# Substitutions in a nanobody against a putative transcriptional regulator

Target, a putative transcriptional regulator from Gammaproteobacteria: MKPDTENTTSTSVKAIEHRSPCPIARSLDLMGDRWTLLIMRDALFLKGRTFADFCASRERIPTNLLSDRLRKLVGLGLLDKVPYQERPPRFEYIPTERGKALKPMLRAMKVFGEQHLDGHTKT

Starting nanobody, numbered sequentially along the chain: QVQLQESGGGLVQAGGSLRLSCAASGGTFSDYIMAWFRQAPGKAREFAAGINEDGSKTDYEDSVKGRFTISRDNAKNTMYLQMNSLKPEDTAVYYCAAIYSTRRYRFSFSKLYRYWGKGTQVTVSS

Structure prediction before any mutation:
Amino acid sequence: MKPDTENTTSTSVKAIEHRSPCPIARSLDLMGDRWTLLIMRDALFLKGRTFADFCASRERIPTNLLSDRLRKLVGLGLLDKVPYQERPPRFEYIPTERGKALKPMLRAMKVFGEQHLDGHTKT
Amino acid sequence: QVQLQESGGGLVQAGGSLRLSCAASGGTFSDYIMAWFRQAPGKAREFAAGINEDGSKTDYEDSVKGRFTISRDNAKNTMYLQMNSLKPEDTAVYYCAAIYSTRRYRFSFSKLYRYWGKGTQVTVSS
């Protein structure tokens, strides 16, 4: 008997992720805006830790967007919001082990920018 | 993702010694500031000792200074607490704690630490 009667054929409902199962697409869903990766750049390479540190970035992220992005990054487990004093309460945003996994990606983006987007003066 | 496991607790006579160990997994151990806290029955948890990432800075609660020595071996992903001249007042559950490297901290600030072990009992009998 030929397997034409196979009940396990892929004509059944395909497993559909919400938008896409592609790992690049899933990464963009989390960090594909103009600000999220710049915050992680500052935290991972420039020792940015406080809200004021991130506000001082060259790109000057608007403060309402910064608040929202930091909350998202903490919720995704890429940063931890940690108190370092109580009166008044003050916090730092510290990279997690998961957040540190973004370092190679940010380095690759930097290399691409330097090699293919260099239409202006470097420092 | 960092997991901490204490060991080396037990029953000891006053004046005796114990060495506690805290084994870490799930991260790069040398990136972490570490500490020991302790909690006696019916009391608040208190700081005992802290150590920075490479062991170059340490701090101790006054009641244990001179008797306890904190150390770490980053090659073995392990922090230690050598406890000498133990007193009945040292009876407590001892917890290890860790936080990823930062510049703004005090070792004794318990809310600083993101990761905690489950504790090991130390009992000092008179």

All structures and changes in binding were computed from predicted interfaces, not measured.

## Step 1: arginine 114 to serine

Changing the binder's arginine 114 to serine, in CDR3, was predicted to weaken binding relative to the starting design. A long, positive side chain was removed, but neither version was placed reliably on the target, so no contact could explain the loss.

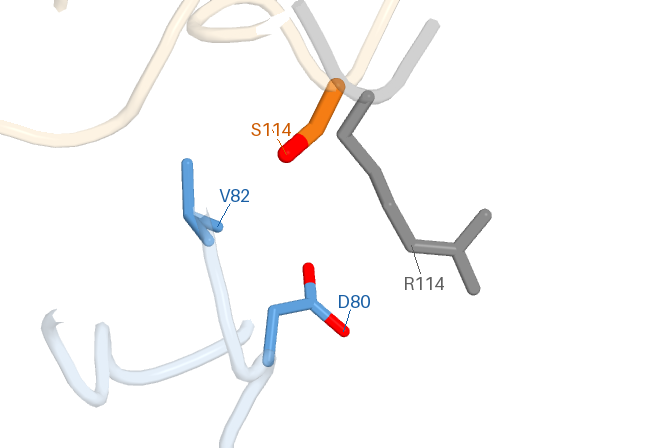
Arginine 114 to serine, with the old side chain in gray, the new one in orange, and target Asp80 and Val82 in blue. Dashes in these pictures mark polar contacts in a single prediction; only those that persist from model to model count as bonds in the text.

## Step 2: leucine 112 to proline

Substituting proline for leucine 112 in CDR3 was also predicted to weaken binding. Proline restricts the backbone and may have distorted the loop, although the binding mode was uncertain before and after.

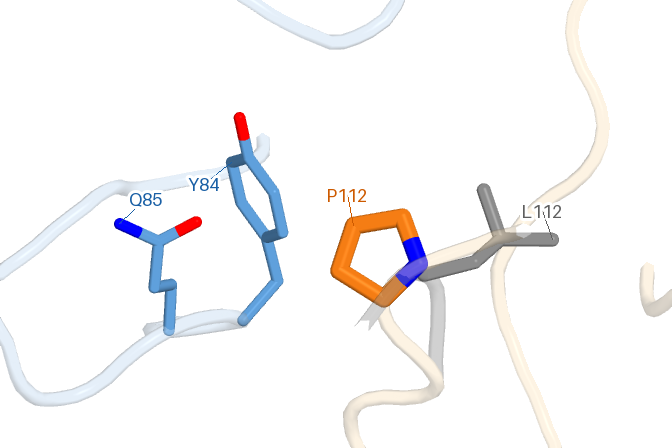
Leucine 112 to proline near target Tyr84 and Gln85, with the old binder overlaid on the new pose.

## Step 3: tyrosine 100 to lysine

Predicted binding weakened when CDR3 tyrosine 100 became lysine. An aromatic ring gave way to a flexible, positive chain, again without a dependable structure to interpret. The starting design remained the running best.

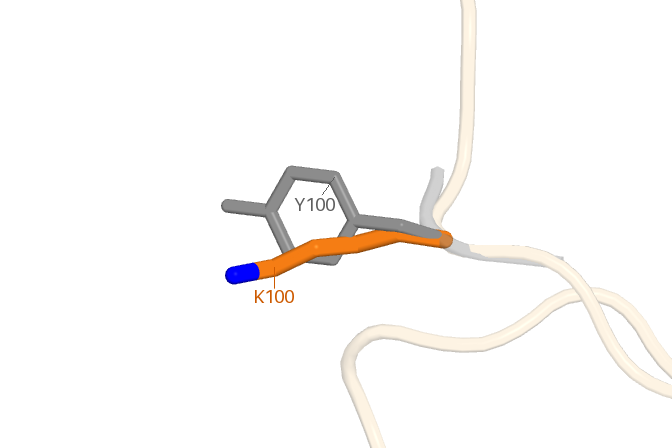
Tyrosine 100 to lysine, with the old binder overlaid on the new pose and no target residue near enough to draw.

## Step 4: threonine 102 to serine

Changing threonine 102 to serine in CDR3 was predicted to strengthen binding, and this design became the running best. The previously uncertain complex now had a defined arrangement, with Ser102 hydrogen-bonded to Glu92 on a target strand. Threonine also carries a hydroxyl, so the benefit may have come from shedding its methyl branch.

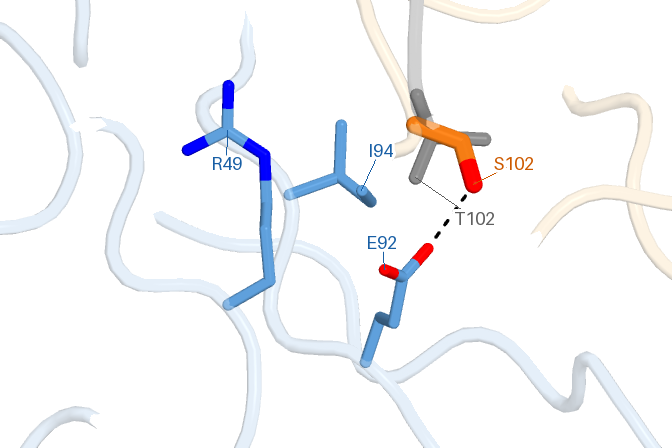
Threonine 102 to serine beside target Arg49, Glu92 and Ile94.

## Step 5: serine 101 to glutamine

Replacing the neighboring serine 101 with glutamine was predicted to strengthen binding further. Serine had hydrogen-bonded through its backbone to Arg49 in a target loop. Glutamine kept that bond and added one from its longer side chain, which apparently outweighed the loss of packing between binder Val2 and target Glu97. Gln101 was carried forward with Ser102.

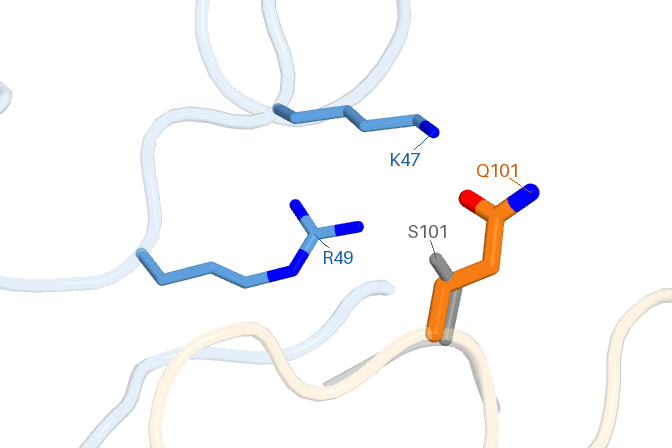
Serine 101 to glutamine beside target Lys47 and Arg49.

## Step 6: arginine 103 to asparagine

Converting CDR3 arginine 103 to asparagine was predicted to weaken binding against the running best. Arginine had lain against target Lys47 and Arg49, formed a salt bridge with Asp53, and hydrogen-bonded to the Lys47 backbone and, through its own backbone, to Glu92. The shorter, neutral asparagine lost the salt bridge and the Lys47 packing, a likely cause of the decline. Nearby, target Lys100 traded its hydrogen bond with binder Tyr32 for a salt bridge with binder Asp31.

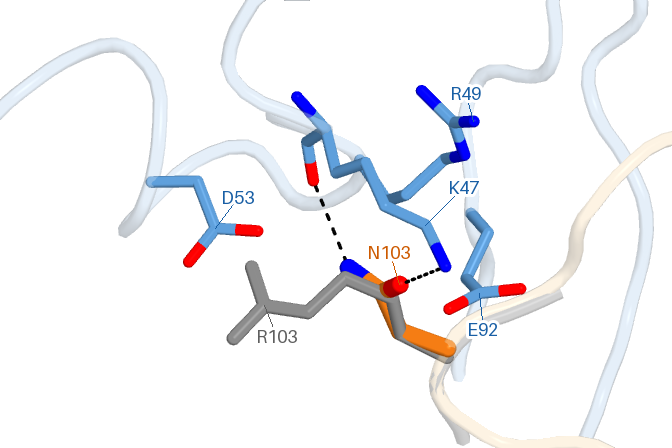
Arginine 103 to asparagine among target Lys47, Arg49, Asp53 and Glu92.

## Step 7: arginine 104 to threonine

Threonine in place of CDR3 arginine 104 was predicted to weaken binding. Arginine had packed against target Thr50, Tyr84 and Glu92 and paired with the charge of Asp53. Threonine added a hydrogen bond to Glu92 but reached neither Thr50 nor Asp53, suggesting that it was too short. New links from binder Glu53 and Tyr105 to target Lys47 did not make up the difference.

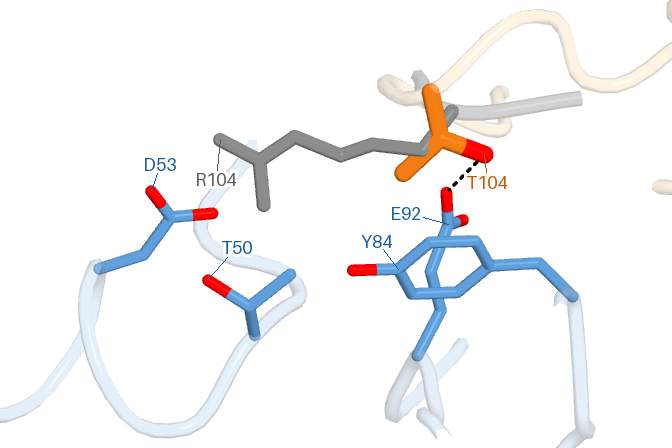
Arginine 104 to threonine among target Thr50, Asp53, Tyr84 and Glu92.

## Step 8: tyrosine 32 to valine

In CDR1, changing tyrosine 32 to valine was predicted to weaken binding greatly. Tyrosine had hydrogen-bonded to Glu97 and Lys100 on a target helix. Valine's short, nonpolar side chain cannot make such bonds, which may be why the nanobody could no longer be positioned with confidence.

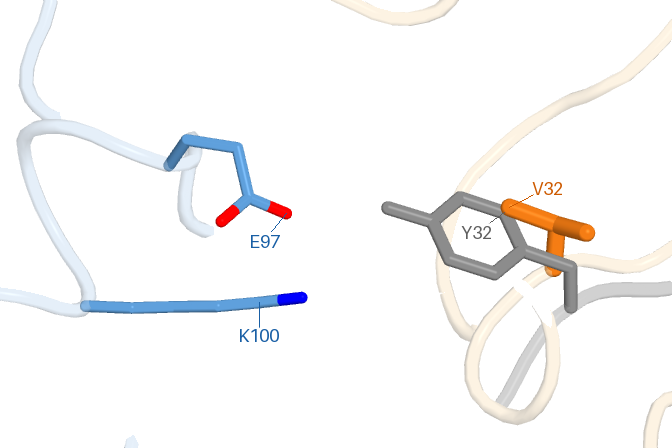
Tyrosine 32 to valine beside target Glu97 and Lys100.

## Step 9: serine 102 to glycine

Predicted binding weakened sharply when CDR3 serine 102 became glycine. The hydrogen bond to target Glu92 disappeared with nothing lasting in its place, and target Lys100 again switched from binder Tyr32 to Asp31. Together with step 4, this suggested a preference for a small, unbranched side chain bearing a hydroxyl. Glycine may also have loosened the loop.

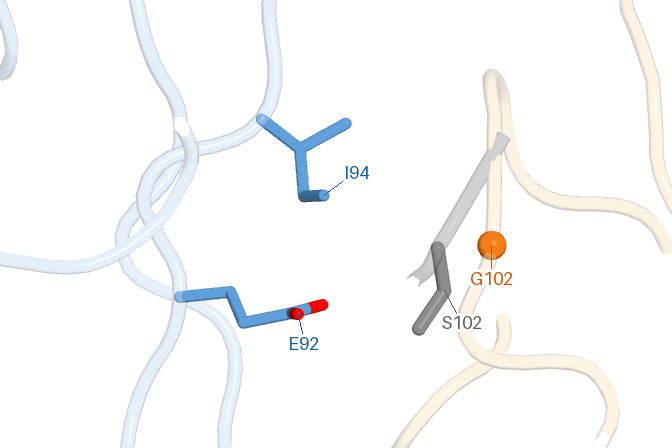
Serine 102 to glycine beside target Glu92 and Ile94.

## Step 10: tyrosine 32 to phenylalanine

Exchanging CDR1 tyrosine 32 for phenylalanine was predicted to weaken binding severely. The ring remained, but it made no persistent target contact, and the bonds to target Glu97 and Lys100 were gone. Since the residues differ only by a hydroxyl, that group appeared central to tyrosine's contribution.

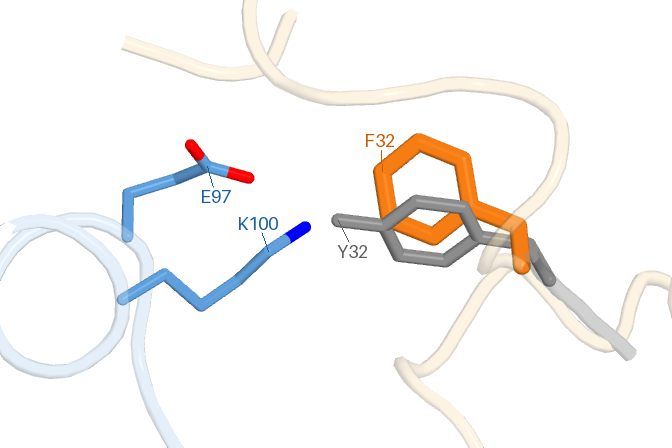
Tyrosine 32 to phenylalanine beside target Glu97 and Lys100.

## Step 11: tyrosine 32 to asparagine

Changing the same tyrosine 32 to asparagine was predicted to weaken binding. Asparagine can form hydrogen bonds, yet it held neither Glu97 nor Lys100 of the target, probably for lack of reach. The contacts did not explain why the penalty was milder than with valine or phenylalanine.

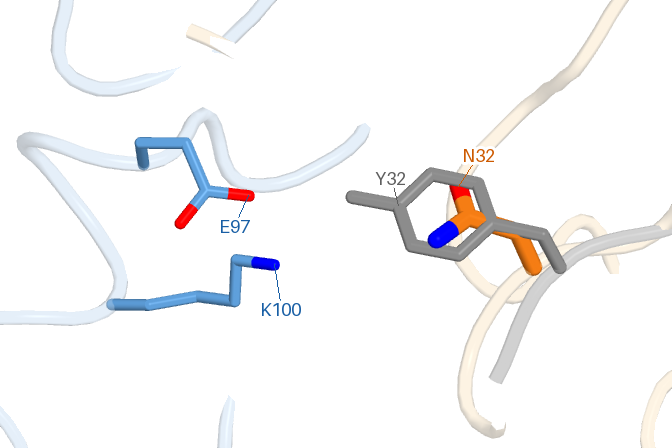
Tyrosine 32 to asparagine beside target Glu97 and Lys100.

## Step 12: glutamine 101 to leucine

Substituting leucine for CDR3 glutamine 101 was predicted to weaken binding greatly. Glutamine had engaged target Arg49 through backbone and side chain, whereas the leucine design had no reliable placement. Serine and glutamine had each supported a defined complex, so this position seemed to favor a polar residue beside the charged arginine.

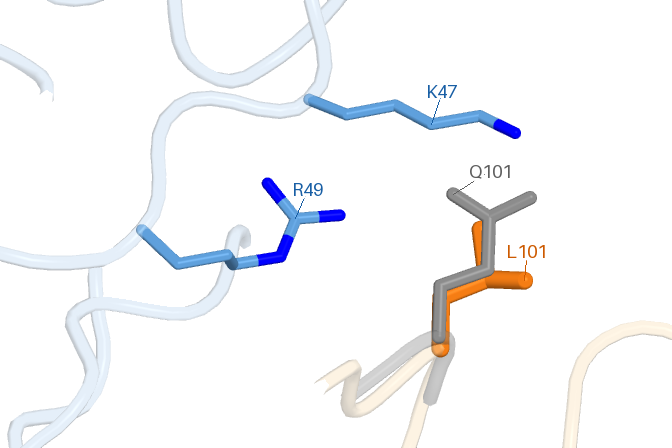
Glutamine 101 to leucine beside target Lys47 and Arg49.

## Step 13: arginine 103 to serine

Shortening CDR3 arginine 103 to serine was predicted to weaken binding. Serine retained the backbone bond to target Glu92 and added a side-chain bond to it, but gave up target Lys47, Arg49 and Asp53. As with asparagine, hydrogen bonding seemed unable to replace arginine's length and positive charge.

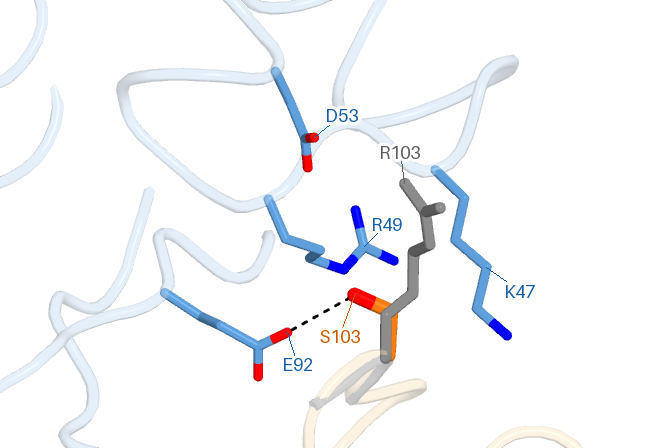
Arginine 103 to serine among target Lys47, Arg49, Asp53 and Glu92.

## Step 14: isoleucine 99 to leucine

Replacing CDR3 isoleucine 99 with leucine weakened predicted binding. Isoleucine had rested against Ile94 on a target strand, which leucine only grazed, and binder Gln101 lost its side-chain bond to target Arg49. These isomers are similarly hydrophobic, so the position of the branch probably determined the fit.

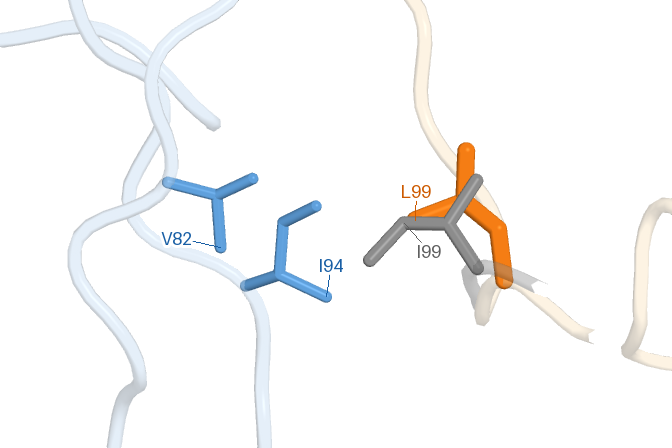
Isoleucine 99 to leucine beside target Val82 and Ile94.

## Step 15: phenylalanine 109 to asparagine

Changing CDR3 phenylalanine 109 to asparagine was predicted to weaken binding by a wide margin. The ring had covered target Pro83, Tyr84, Gln85 and Glu86. Asparagine instead hydrogen-bonded to the Pro83 backbone, and binder Lys111 gained packing against that proline. These local contacts were apparently a poor exchange for a broad nonpolar surface.

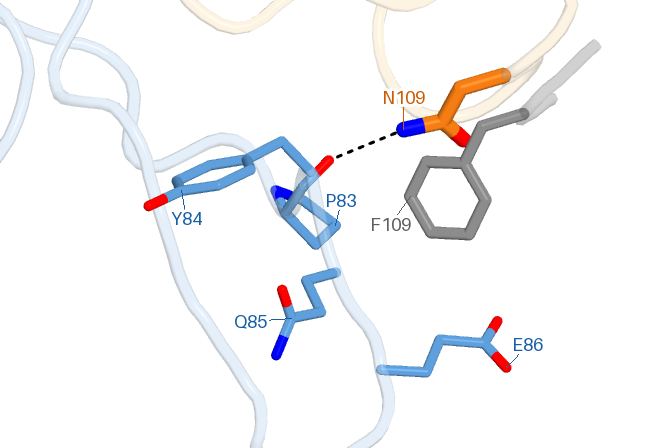
Phenylalanine 109 to asparagine along target Pro83, Tyr84, Gln85 and Glu86.

## Step 16: arginine 104 to tyrosine

Tyrosine in place of CDR3 arginine 104 was predicted to strengthen binding greatly, and it joined Gln101 and Ser102 in the running best. It preserved the packing against target Thr50, Tyr84 and Glu92 and the backbone bond to Glu92. It also packed against target Arg49 and Asp53, and replaced the Asp53 salt bridge with a hydrogen bond.

The ring plausibly filled the site better while avoiding a positive charge near Arg49. Binder Glu53 gained a salt bridge to target Lys47, but this had also appeared with threonine and was unlikely to explain the gain alone.

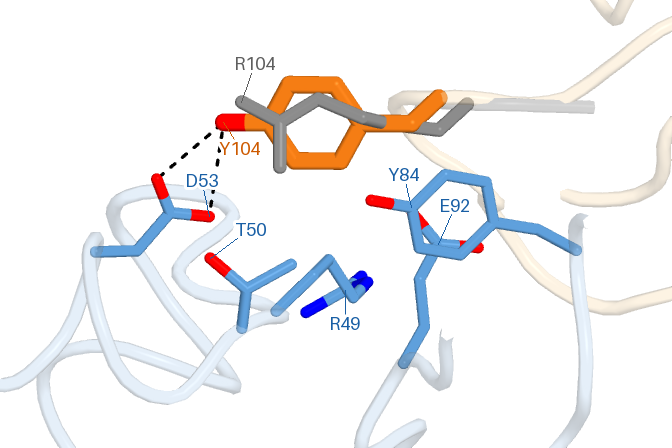
Arginine 104 to tyrosine among target Arg49, Thr50, Asp53, Tyr84 and Glu92.

## Step 17: tyrosine 100 to aspartate

Converting CDR3 tyrosine 100 to aspartate was predicted to weaken binding sharply, and the substitution was not kept. Tyrosine had packed against target Ile94, Pro95 and Lys100. Aspartate formed a salt bridge with that lysine but sat near the likewise negative target Glu97. Binder Tyr32 lost its bonds to the target helix and binder Glu53 its salt bridge, although Gln101 gained some packing. Charge repulsion and removal of the ring probably both contributed.

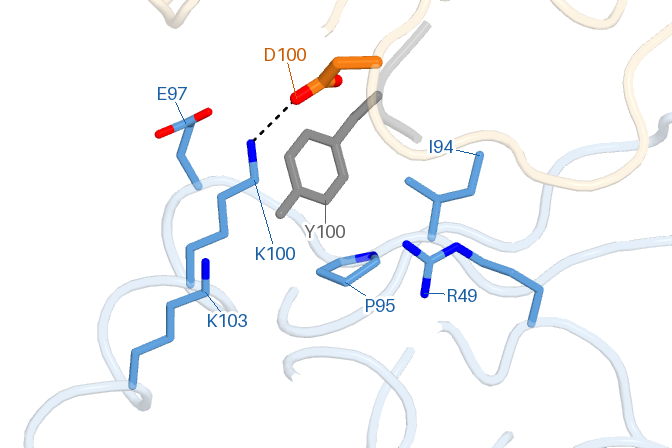
Tyrosine 100 to aspartate among target Arg49, Ile94, Pro95, Glu97, Lys100 and Lys103.

## The final design and what the predictions favored

The best design overall combined serine 101 to glutamine, threonine 102 to serine and arginine 104 to tyrosine. It was predicted to bind far more strongly than the starting nanobody, and its interface was modelled with confidence.

Final sequence: QVQLQESGGGLVQAGGSLRLSCAASGGTFSDYIMAWFRQAPGKAREFAAGINEDGSKTDYEDSVKGRFTISRDNAKNTMYLQMNSLKPEDTAVYYCAAIYQSRYYRFSFSKLYRYWGKGTQVTVSS

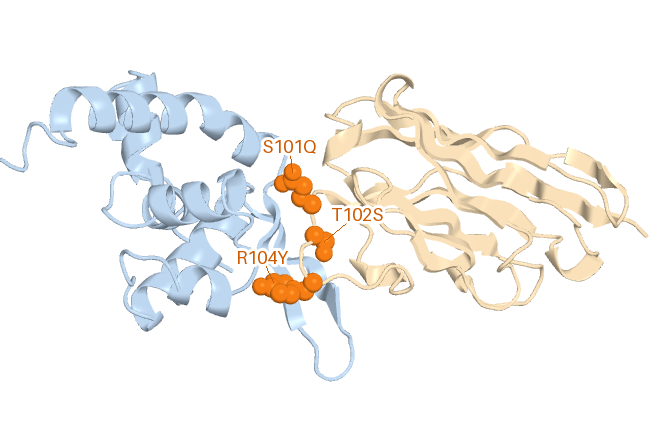
The final complex, with the target in pale blue, the binder in pale orange, and the side chains that differ from the start as orange spheres.

The predictions favored an interface carried mainly by binder residues 99 to 104 of CDR3. Facing the target's charged Lys47, Arg49, Asp53 and Glu92, they preferred a long polar amide at 101, a small hydroxyl-bearing residue at 102, a long positive side chain at 103, and a ring able to hydrogen-bond at 104.

Around this polar center, they favored close packing: beta-branched Ile99 against target Val82 and Ile94, aromatic Tyr100 against target Ile94, Pro95 and Lys100, and Phe109 along target residues 83 to 86. In CDR1, Tyr32 appeared to need both its reach and its hydroxyl. In the final model, binder Leu112 packed against target Tyr84, while binder Glu53, Lys111 and Arg114 formed salt bridges with target Lys47, Glu86 and Asp80, respectively.

The predictions argued against shortening the binder's side chains at 32, 103, 104, 109 or 114, and against phenylalanine at 32, leucine at 99 or 101, either charge at 100, glycine at 102 and proline at 112. A new hydrogen bond or salt bridge was not favored where it came at the cost of broad packing.